Scientist: The target is a rhodanese-related sulfurtransferase from Salegentibacter.

Target sequence: MININRLLAGLLLVGSLYSCKEVQAESPGLPNSVEHVSVEEMKLHLQMEDVQLIDIRSREDYTDAHIVNAENIVFDEEFRTNLKTLDKFRPVLLYCTDGSKSKKALKILKRMGFQNVQELNEGFEEWVAKDGQVKKY

Starting minibinder: EEEDEDEEVEWEEFERRVAEFRAEQEEARGRLTALERRQNRRLAAIVRTTRQLHREGEEESVQAHMRWLLRWMRKRLAAQQQ

Co-folded model of the target and the binder:
């Protein structure tokens, strides 16, 4: 009864090595977690360091109101191109409204070689609710 | 749910690491950049706020501050070795 598990484990490992399913050309070795920061933690970041603060919301939302010193890099077809203006060795902190676009955006930044990428977990609305500084037009 | 207490930072450990960081910055004083000196002053201000929160019993905020500060100090020391 006990020796069957050892044999199965050995066969599974060999089978995995010979799989032609490497068509994806990568393992699931992407960072499995992105640092998520609360509003309080983000205020600490901004107090301590000069971060590249990126608003990935629409231009309309950004123009209406955005976090002070945020730059707008809309999460659209030009997103990767527009990210090339950023310094990959300086911290990047991004935010959106509800977090749904943030996960995809974070993966793109990590794949492009950004060294320190974080996300405001609760988005712009929580920043305003906790009296974060904003700029309005 | 297997949440370990290793997510919590003990206050004594936090104070010890702050003291160690300050000692290392003092030994490197003549080699610190103007930016690093400014950041060290900002760190001290945040540590004072964290101590005040601790005295007030604001445990959740204290934990957030301690974890952030420890991570930041670790990154700073690593960068200074390069």
């Amino acid at each position: 009864m006990i020796n069957i598990n050892r044999l199965l484990a050995g066969l599974l490992l060999v089978g995995s090595l010979y799989s032609c399913k490497e068509v994806q050309a990568e393992s699931p070795g992407l960072p499995n977690s992105v640092e998520h920061v609360s509003v309080e933690e983000m205020k600490l970041h901004l107090q301590m360091e000069d971060v590249q603060l990126i608003d990935i919301r629409s231009r309309e939302d950004y123009t209406d109101a955005h976090i002070v010193n945020a730059e707008n890099i809309v999460f659209d077809e030009e997103f990767r191109t527009n990210l090339k203006t950023l310094d990959k060795f300086r911290p990047v902190l991004l935010y959106c409204t509800d977090g749904s676009k943030s996960k995809k955006a974070l993966k793109i930044l990590k794949r492009m070689g950004f060294q320190n990428v974080q996300e405001l977990n609760e988005g712009f609305e929580e920043w305003v609710a906790k009296d974060g500084q904003v700029k309005k037009y | 749910e297997e949440e370990d207490e290793d997510e919590e930072v003990e206050w004594e450990e936090f104070e010890r690491r702050v003291a160690e960081f300050r000692a290392e910055q003092e030994e490197a004083r003549g080699r610190l950049t103007a930016l690093e000196r400014r950041q060290n002053r900002r760190l001290a201000a945040i540590v004072r706020t964290t101590r005040q929160l601790h005295r007030e019993g604001e445990e959740e905020s204290v934990q957030a501050h301690m974890r952030w500060l420890l991570r930041w100090m670790r990154k700073r020391l690593a960068a200074q070795q390069q």

Colleague: Every structure and outcome here is computed, not measured.

Scientist: The first step is His54→Arg + His65→Met + Trp72→Phe. Binder His54 has no steady contact, His65 rests on target Leu44, and Trp72 lies against target Met48 and hydrogen-bonds to Glu49. With these swaps, would the complex be more or less stable?

Colleague: More stable, by prediction, so this becomes the working design. Arg54 stays free, Met65 grazes target Leu44, and Phe72 meets target Met48 and Asp50. The pose shifts: binder Gln39 reaches target Met48 and the Glu49 backbone, while binder Arg42 forms a salt bridge with that glutamate. These indirect gains may explain the improvement, though no single swap can take credit.

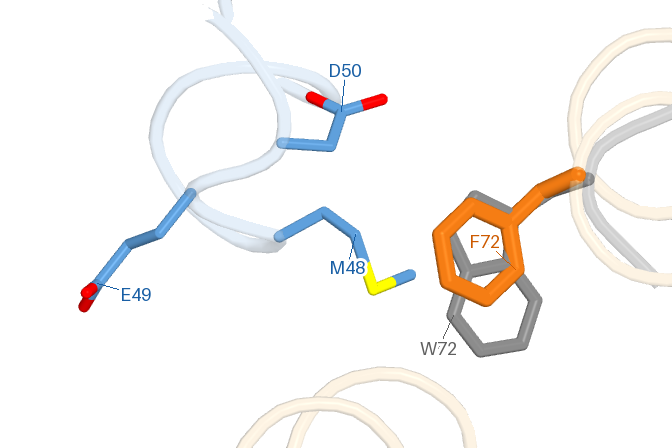
Trp72→Phe, with the old side chain gray, the new one orange, and target Met48, Glu49 and Asp50 blue. These views use one predicted model apiece and draw its polar contacts as dashes; the text follows the consensus of the predictions, so the two can differ.

Scientist: Binder Gln39 and Arg42 both engage target Met48 and Glu49, while Trp68 spans target Glu41, Leu44, His45, Met48 and Asp50. Would dropping Gln39→Tyr + Arg42→Thr + Trp68→Gln mean missing a better binder?

Colleague: No, drop it; predicted binding declines sharply. No reliable pose emerges, so the new contacts are unknown. Threonine cannot form the salt bridge and glutamine lacks tryptophan's broad ring, and either loss could matter.

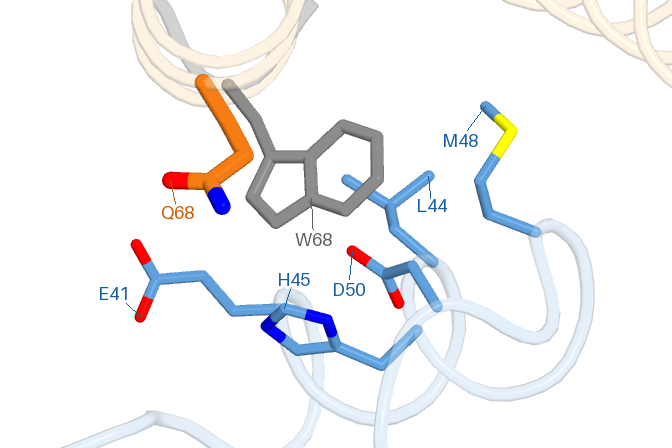
Trp68→Gln beside target Glu41, Leu44, His45, Met48 and Asp50.

Scientist: Next is Ile46→Ala + Thr49→Gln + Phe72→Trp. Binder Ile46 sits against target Leu44 and Gln47, Thr49 has no lasting partner, and Phe72 touches target Met48 and Asp50. Does this variant bind more poorly than the working design?

Colleague: Yes, it is predicted to. Ala46 only brushes the target, binder Gln49 hydrogen-bonds to target Gln47, and Trp72 covers target Met48 and bonds to Glu49. The pose shifts, and the contacts recently gained by binder Gln39 and Arg42 disappear. The new hydrogen bonds apparently fail to repay those losses and the thinner packing.

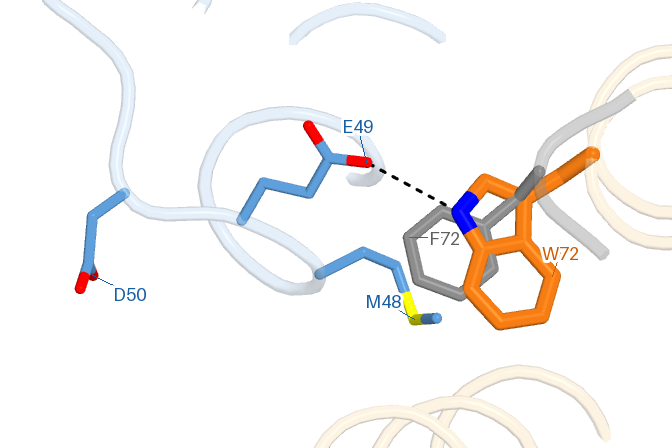
Phe72→Trp beside target Met48, Glu49 and Asp50.

Scientist: Binder Arg38 forms a salt bridge with target Glu49, Gln39 bonds to that residue's backbone, and both Gln39 and Leu43 touch target Met48. Give me a call on Arg38→Lys + Gln39→Gly + Leu43→Asp: keep, cut, or indifferent?

Colleague: Cut; computed binding is far worse, with no dependable placement. Lysine preserves the charge, but glycine tends to loosen helices, and aspartate would put a charge against a greasy methionine. Those two are plausible causes.

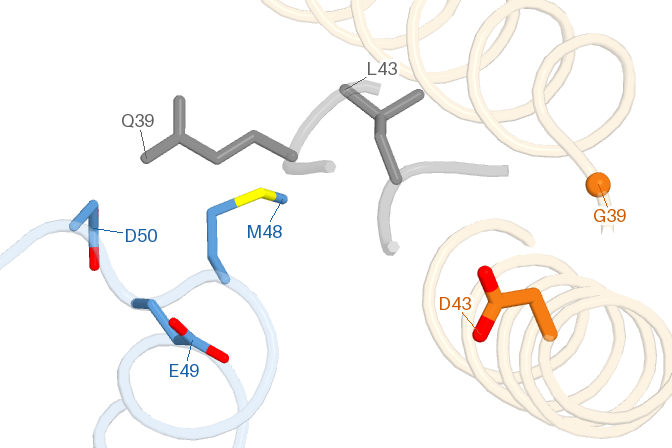
Gln39→Gly + Leu43→Asp near target Met48, Glu49 and Asp50.

Scientist: Both binder arginines, 38 and 42, pair with target Glu49, and the latter also leans on target Met48. Estimate whether Arg38→Ile + Arg42→Ala improves, impairs, or maintains binding.

Colleague: It is expected to impair it severely, and the pose becomes uncertain. Neither replacement is charged, so target Glu49 would lose both partners, which suggests that positive charge here helps position the binder.

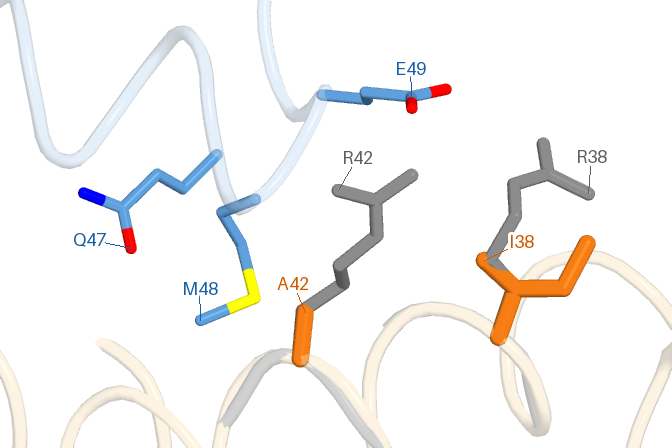
Arg38→Ile + Arg42→Ala near target Gln47, Met48 and Glu49.

Scientist: Binder Glu5 lies in a loop without steady contact, while Trp68 and Phe72 share target Met48 and Asp50. Is the binder improved by Glu5→Tyr + Trp68→Tyr + Phe72→Leu?

Colleague: It appears not; modelled binding worsens greatly, leaving no trustworthy contacts. Two neighbouring side chains on the binder's third helix shrink together, probably leaving target Met48 poorly covered.

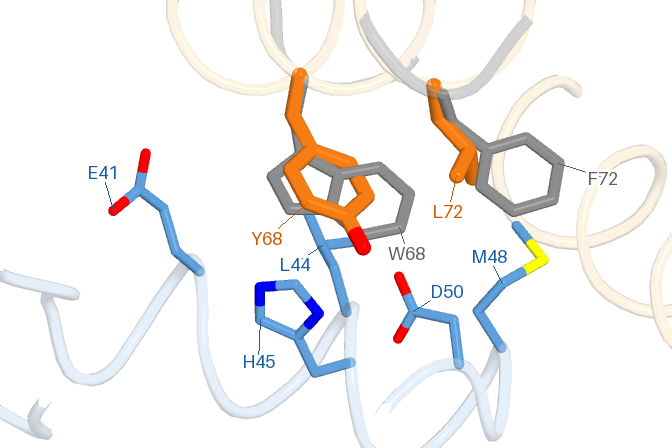
Trp68→Tyr + Phe72→Leu with target Glu41, Leu44, His45, Met48 and Asp50.

Scientist: Take Arg38→Tyr + Gln39→Tyr + Trp68→Tyr. The first two positions currently hold target Glu49, and the third lies across the target helix around Leu44. Would the complex be more or less stable?

Colleague: Much less stable, the prediction says, with no settled arrangement. Tyrosine offers neither arginine's charge nor the full surface of tryptophan, so aromatic character alone seems insufficient.

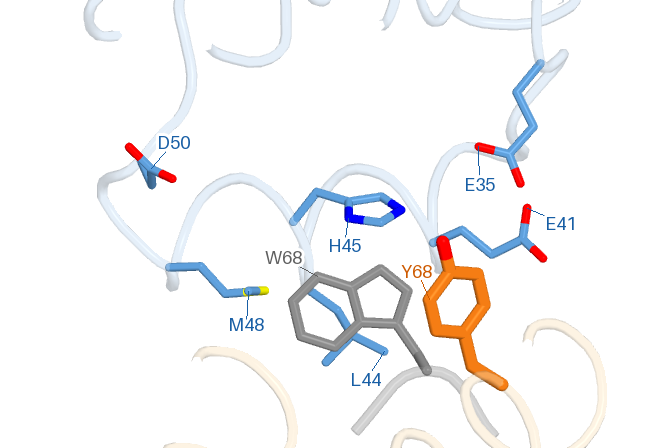
Trp68→Tyr among target Glu41, Leu44, His45, Met48 and Asp50.

Scientist: Glu5→Met + Arg38→Met changes the binder's free loop residue and one salt-bridge partner of target Glu49. Would I miss a better binder by skipping it?

Colleague: No, predicted binding falls steeply, and the binder cannot be placed reliably. Since Glu5 has no steady contact, the lost Arg38 salt bridge is the likelier cause, although the pair does not isolate it.

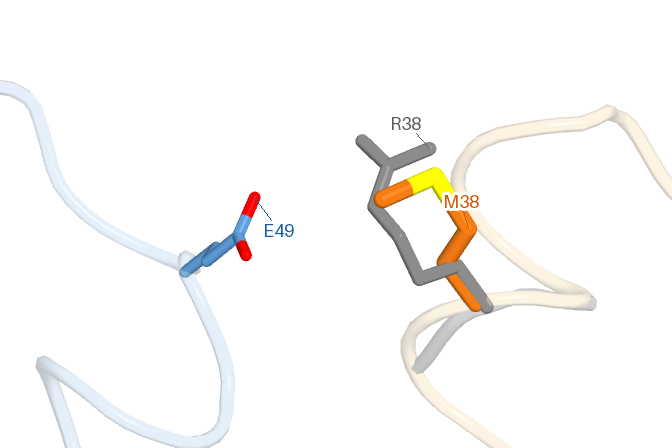
Arg38→Met beside target Glu49.

Scientist: Binder Arg42 and Phe72 both touch target Met48, and reach target Glu49 and Asp50 respectively. In your opinion, does Arg42→Tyr + Phe72→Trp bind more poorly than the working design?

Colleague: Yes, far more poorly by computation, and without a clear pose. I suspect that a rigid, neutral tyrosine cannot do both of arginine's jobs: packing with its flexible stem and pairing with its charged tip.

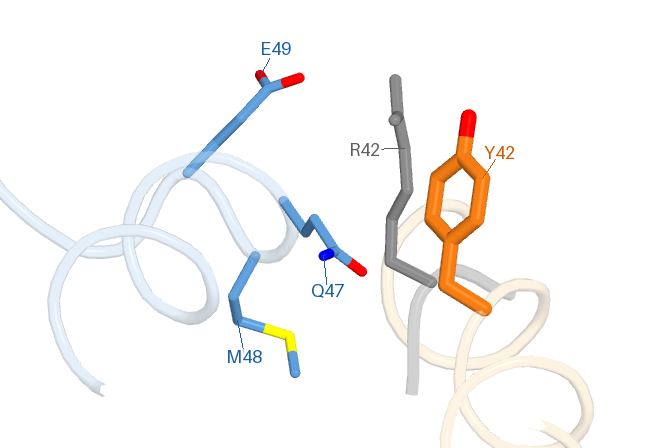
Arg42→Tyr beside target Gln47, Met48 and Glu49.

Scientist: Binder Ile46 and Trp68 press against target Leu44, which Met65 only skims. Keep, cut, or indifferent on Ile46→Ala + Met65→Ser + Trp68→Leu?

Colleague: Cut; expected binding is much weaker, and the contacts are unresolved. All three side chains get smaller, which probably strips away the nonpolar surface that surrounds target Leu44.

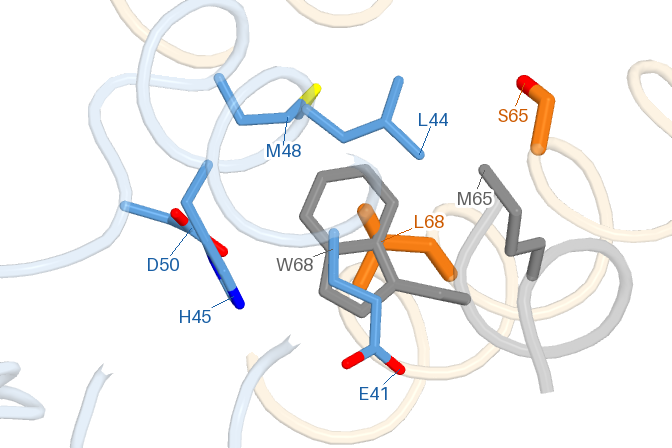
Met65→Ser + Trp68→Leu with target Glu41, Leu44, His45, Met48 and Asp50.

Scientist: Binder Thr49 has no regular partner, and Phe72 rests on target Met48 and Asp50. Does Thr49→Glu + Phe72→Trp improve, impair, or maintain binding?

Colleague: It likely impairs it, according to the prediction. With no dependable pose, contacts cannot explain why. An added negative charge near an already acidic target patch is one possibility.

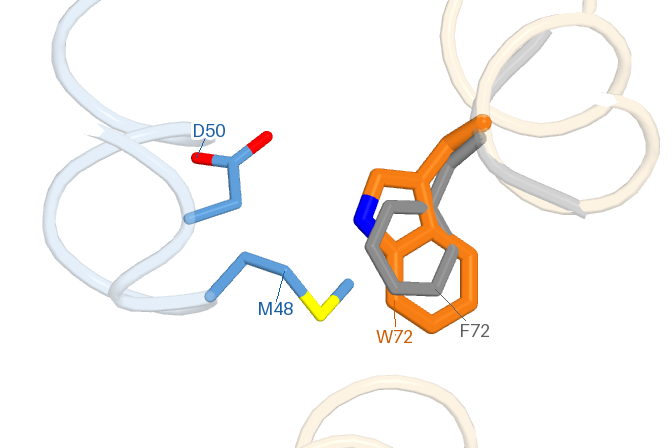
Phe72→Trp beside target Met48 and Asp50.

Scientist: Glu5→Tyr + Trp68→Ser alters the uninvolved loop position and the ring lying over target Leu44, His45 and Met48. Is the binder improved?

Colleague: It appears not; computed binding drops heavily, and no convincing complex forms. Tiny, polar serine would leave most of the tryptophan's space empty, which seems more relevant than the loop swap.

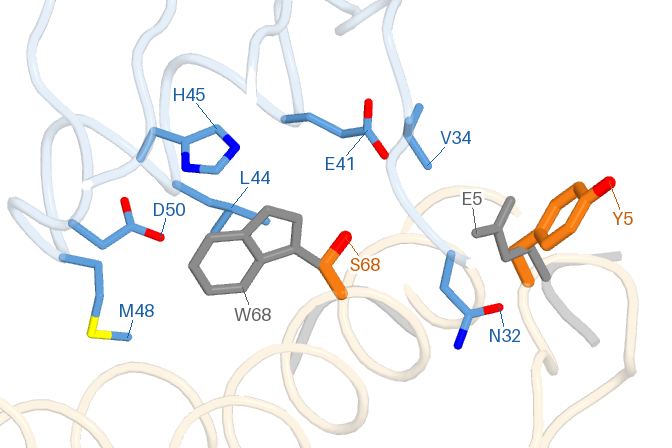
Glu5→Tyr + Trp68→Ser with target residues including Leu44, His45 and Met48.

Scientist: Binder Ala45 makes no steady contact, and Met65 just grazes target Leu44. If Ala45→Glu + Met65→His went in, would the complex be more or less stable?

Colleague: More stable as modelled, and both swaps join the working design. Binder Glu45 hydrogen-bonds to target Gln47, while the restored His65 settles against target Leu44 and hydrogen-bonds to Glu40. Polar partners seem to suit these edges of the patch, though the two contributions cannot be separated.

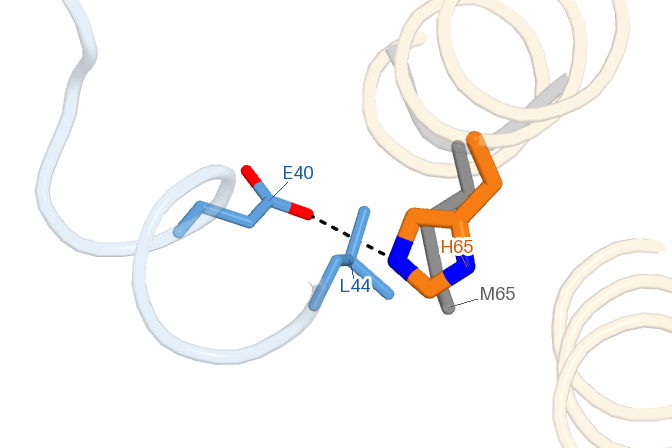
Met65→His beside target Glu40 and Leu44.

Scientist: Binder Leu35 brushes target Glu49 and Arg90, and Ile46 touches target Leu44 and Gln47. Trp68 now adds a hydrogen bond with target His45 to its packing. Would dropping Leu35→Arg + Ile46→Ala + Trp68→Leu cost me a better binder?

Colleague: No, drop it; predicted binding declines greatly. Arg35 skims target Phe89 and Arg90, Ala46 moves to target Met48, and Leu68 loses target Met48, Asp50 and the His45 hydrogen bond. Binder Thr49 gains a bond to target Gln47, but Arg42 leaves that residue and Gln39 loses its contacts. The smaller side chains probably fit too loosely to keep their neighbours in place.

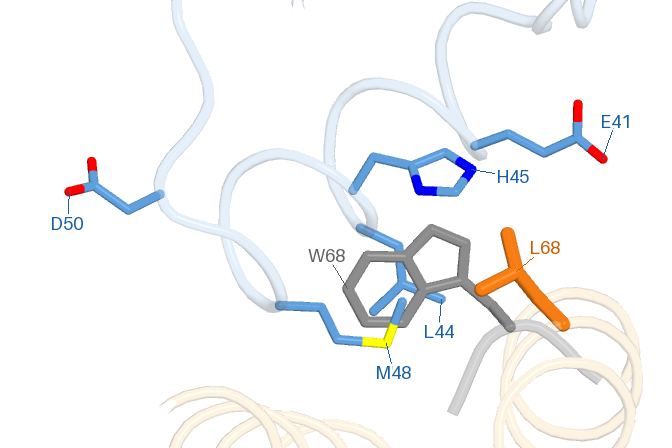
Trp68→Leu among target Glu41, Leu44, His45, Met48 and Asp50.

Scientist: Binder Trp68 and Phe72 both cover target Met48, with the former also bonded to target His45. Is it true that Trp68→Tyr + Phe72→Trp binds more poorly than the working design?

Colleague: Yes, by a wide predicted margin. Both new rings hydrogen-bond to target Asp50, and Trp72 retains target Met48. But Tyr68 packs against only target Leu44 and His45, and binder Gln39 slips off target Met48. Hydrogen bonds at the edge seem a poor exchange for broad central packing.

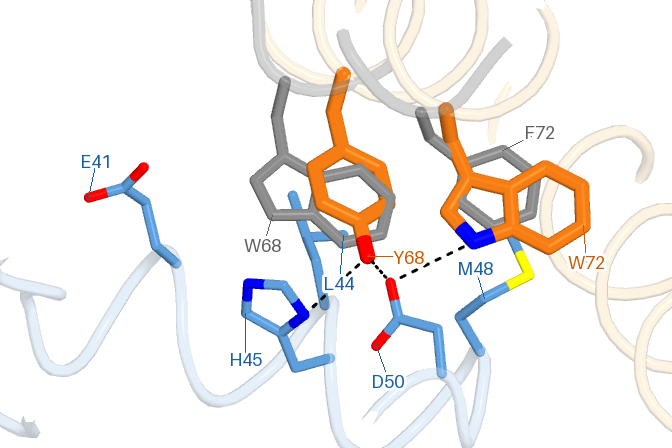
Trp68→Tyr + Phe72→Trp with target Glu41, Leu44, His45, Met48 and Asp50.

Scientist: Binder Arg42 engages target Gln47, Met48 and Glu49, Leu43 touches target Met48, and Lys75 scarcely reaches target Asn116. What is your call on Arg42→Trp + Leu43→Val + Lys75→Ile: keep, cut, or indifferent?

Colleague: Cut; modelled binding is far weaker, with no credible pose. Tryptophan cannot supply the salt bridge, and valine is shorter and less comfortable in a helix than leucine. Both could contribute.

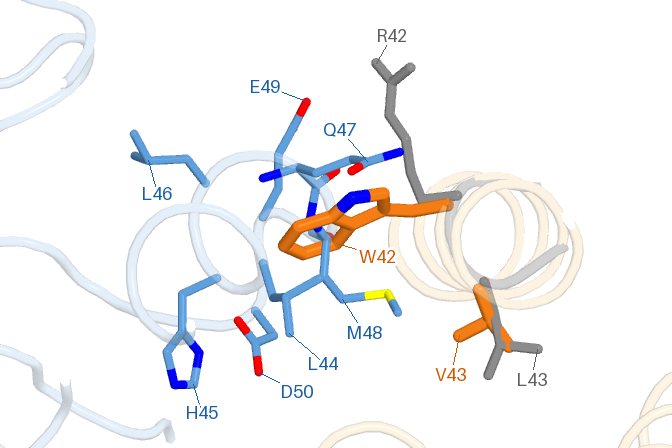
Arg42→Trp + Leu43→Val along target residues Leu44 through Asp50.

Scientist: Binder Gln39 and Arg42 flank target Met48, holding target Glu49 by its backbone and side chain respectively. Estimate whether Gln39→Leu + Arg42→Thr improves, impairs, or maintains binding.

Colleague: It is predicted to impair it badly, and placement is again uncertain. Leucine might still suit the methionine, but both polar links would go, suggesting that greasy contact alone is not enough here.

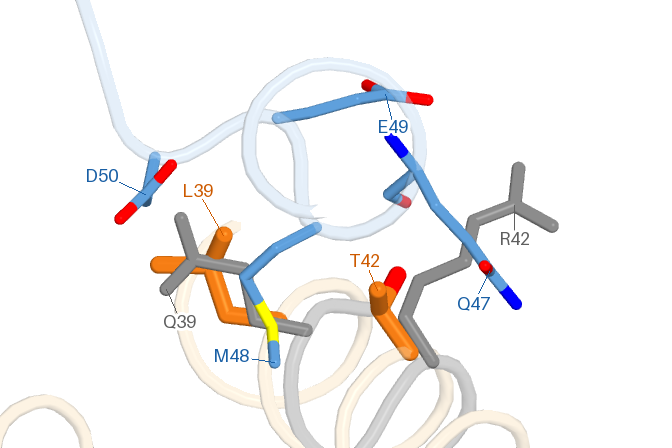
Gln39→Leu + Arg42→Thr near target Gln47, Met48, Glu49 and Asp50.

Scientist: Binder Leu43 and Trp68 approach target Met48 from different helices. Is the binder improved by Leu43→Ile + Trp68→Asn?

Colleague: It appears not; expected binding is much worse, with no reliable contacts to inspect. Losing the large ring is the likelier explanation, though isoleucine's different branching may also matter.

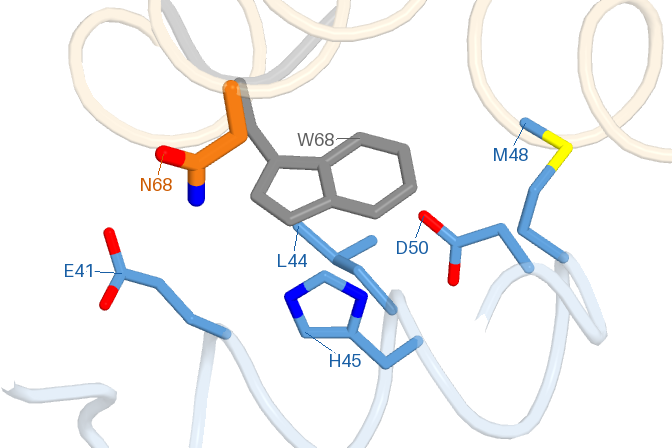
Trp68→Asn among target Glu41, Leu44, His45, Met48 and Asp50.

Scientist: Binder Ala64 has no steady contact, and Phe72 rests on target Met48. With Ala64→Val + Phe72→Trp, would the complex be more or less stable?

Colleague: More stable in the prediction, so both enter the working design. Val64 reaches target Glu40, while Trp72 keeps target Met48 and hydrogen-bonds to Asp50. Valine's extra bulk and tryptophan's ring NH may each help. The earlier setbacks involving Trp72 all include other swaps, so they do not show that it is harmful in itself.

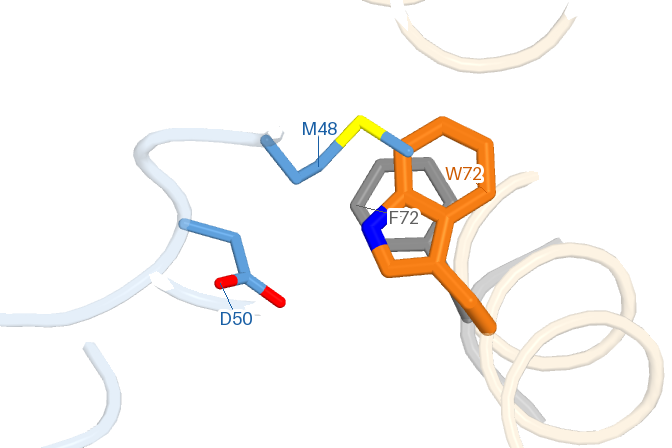
Phe72→Trp next to target Met48 and Asp50.

Scientist: Which design ranks highest overall?

Colleague: This one, predicted to bind far better than the start. Its net swaps are Ala45→Glu + His54→Arg + Ala64→Val, since binder His65 and Trp72 have both returned.

Final sequence: EEEDEDEEVEWEEFERRVAEFRAEQEEARGRLTALERRQNRRLAEIVRTTRQLRREGEEESVQVHMRWLLRWMRKRLAAQQQ

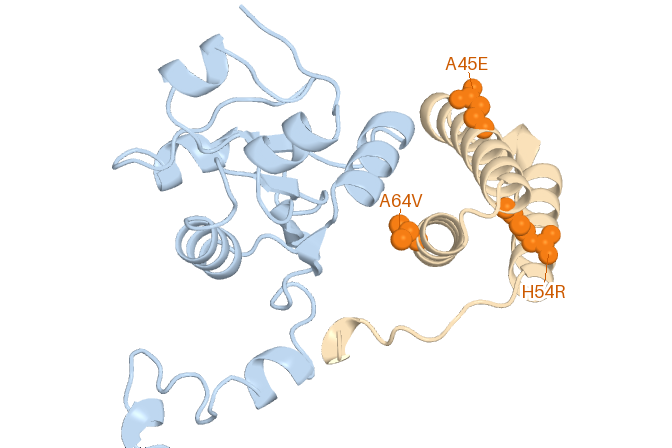
The whole final complex, with the target pale blue, the binder pale orange, and side chains that differ from the start as orange spheres.

Scientist: So what does this target want from a binder?

Colleague: The predictions favor generous nonpolar cover over target Leu44 and Met48, supplied by binder Leu43, Ile46 and especially Trp68, with an aromatic ring at 72. Every variant replacing Trp68 fares far worse, though always alongside other swaps.

Around that centre, they favor arginines at binder positions 38 and 42 and glutamine at 39, facing target Met48 and Glu49, although of these only Arg42 shows a link to that glutamate in the final complex. At the other edge, target Glu40 takes a hydrogen bond from binder Ser61 and packing from Val64 and His65. Binder Glu45 and Arg54 arrive in improving steps but have no steady final contact, so their value is uncertain.

The predictions argue against shrinking the central side chains, putting an aspartate at binder position 43, or removing either arginine's charge. Added hydrogen bonds appear to pay only when the central packing stays intact.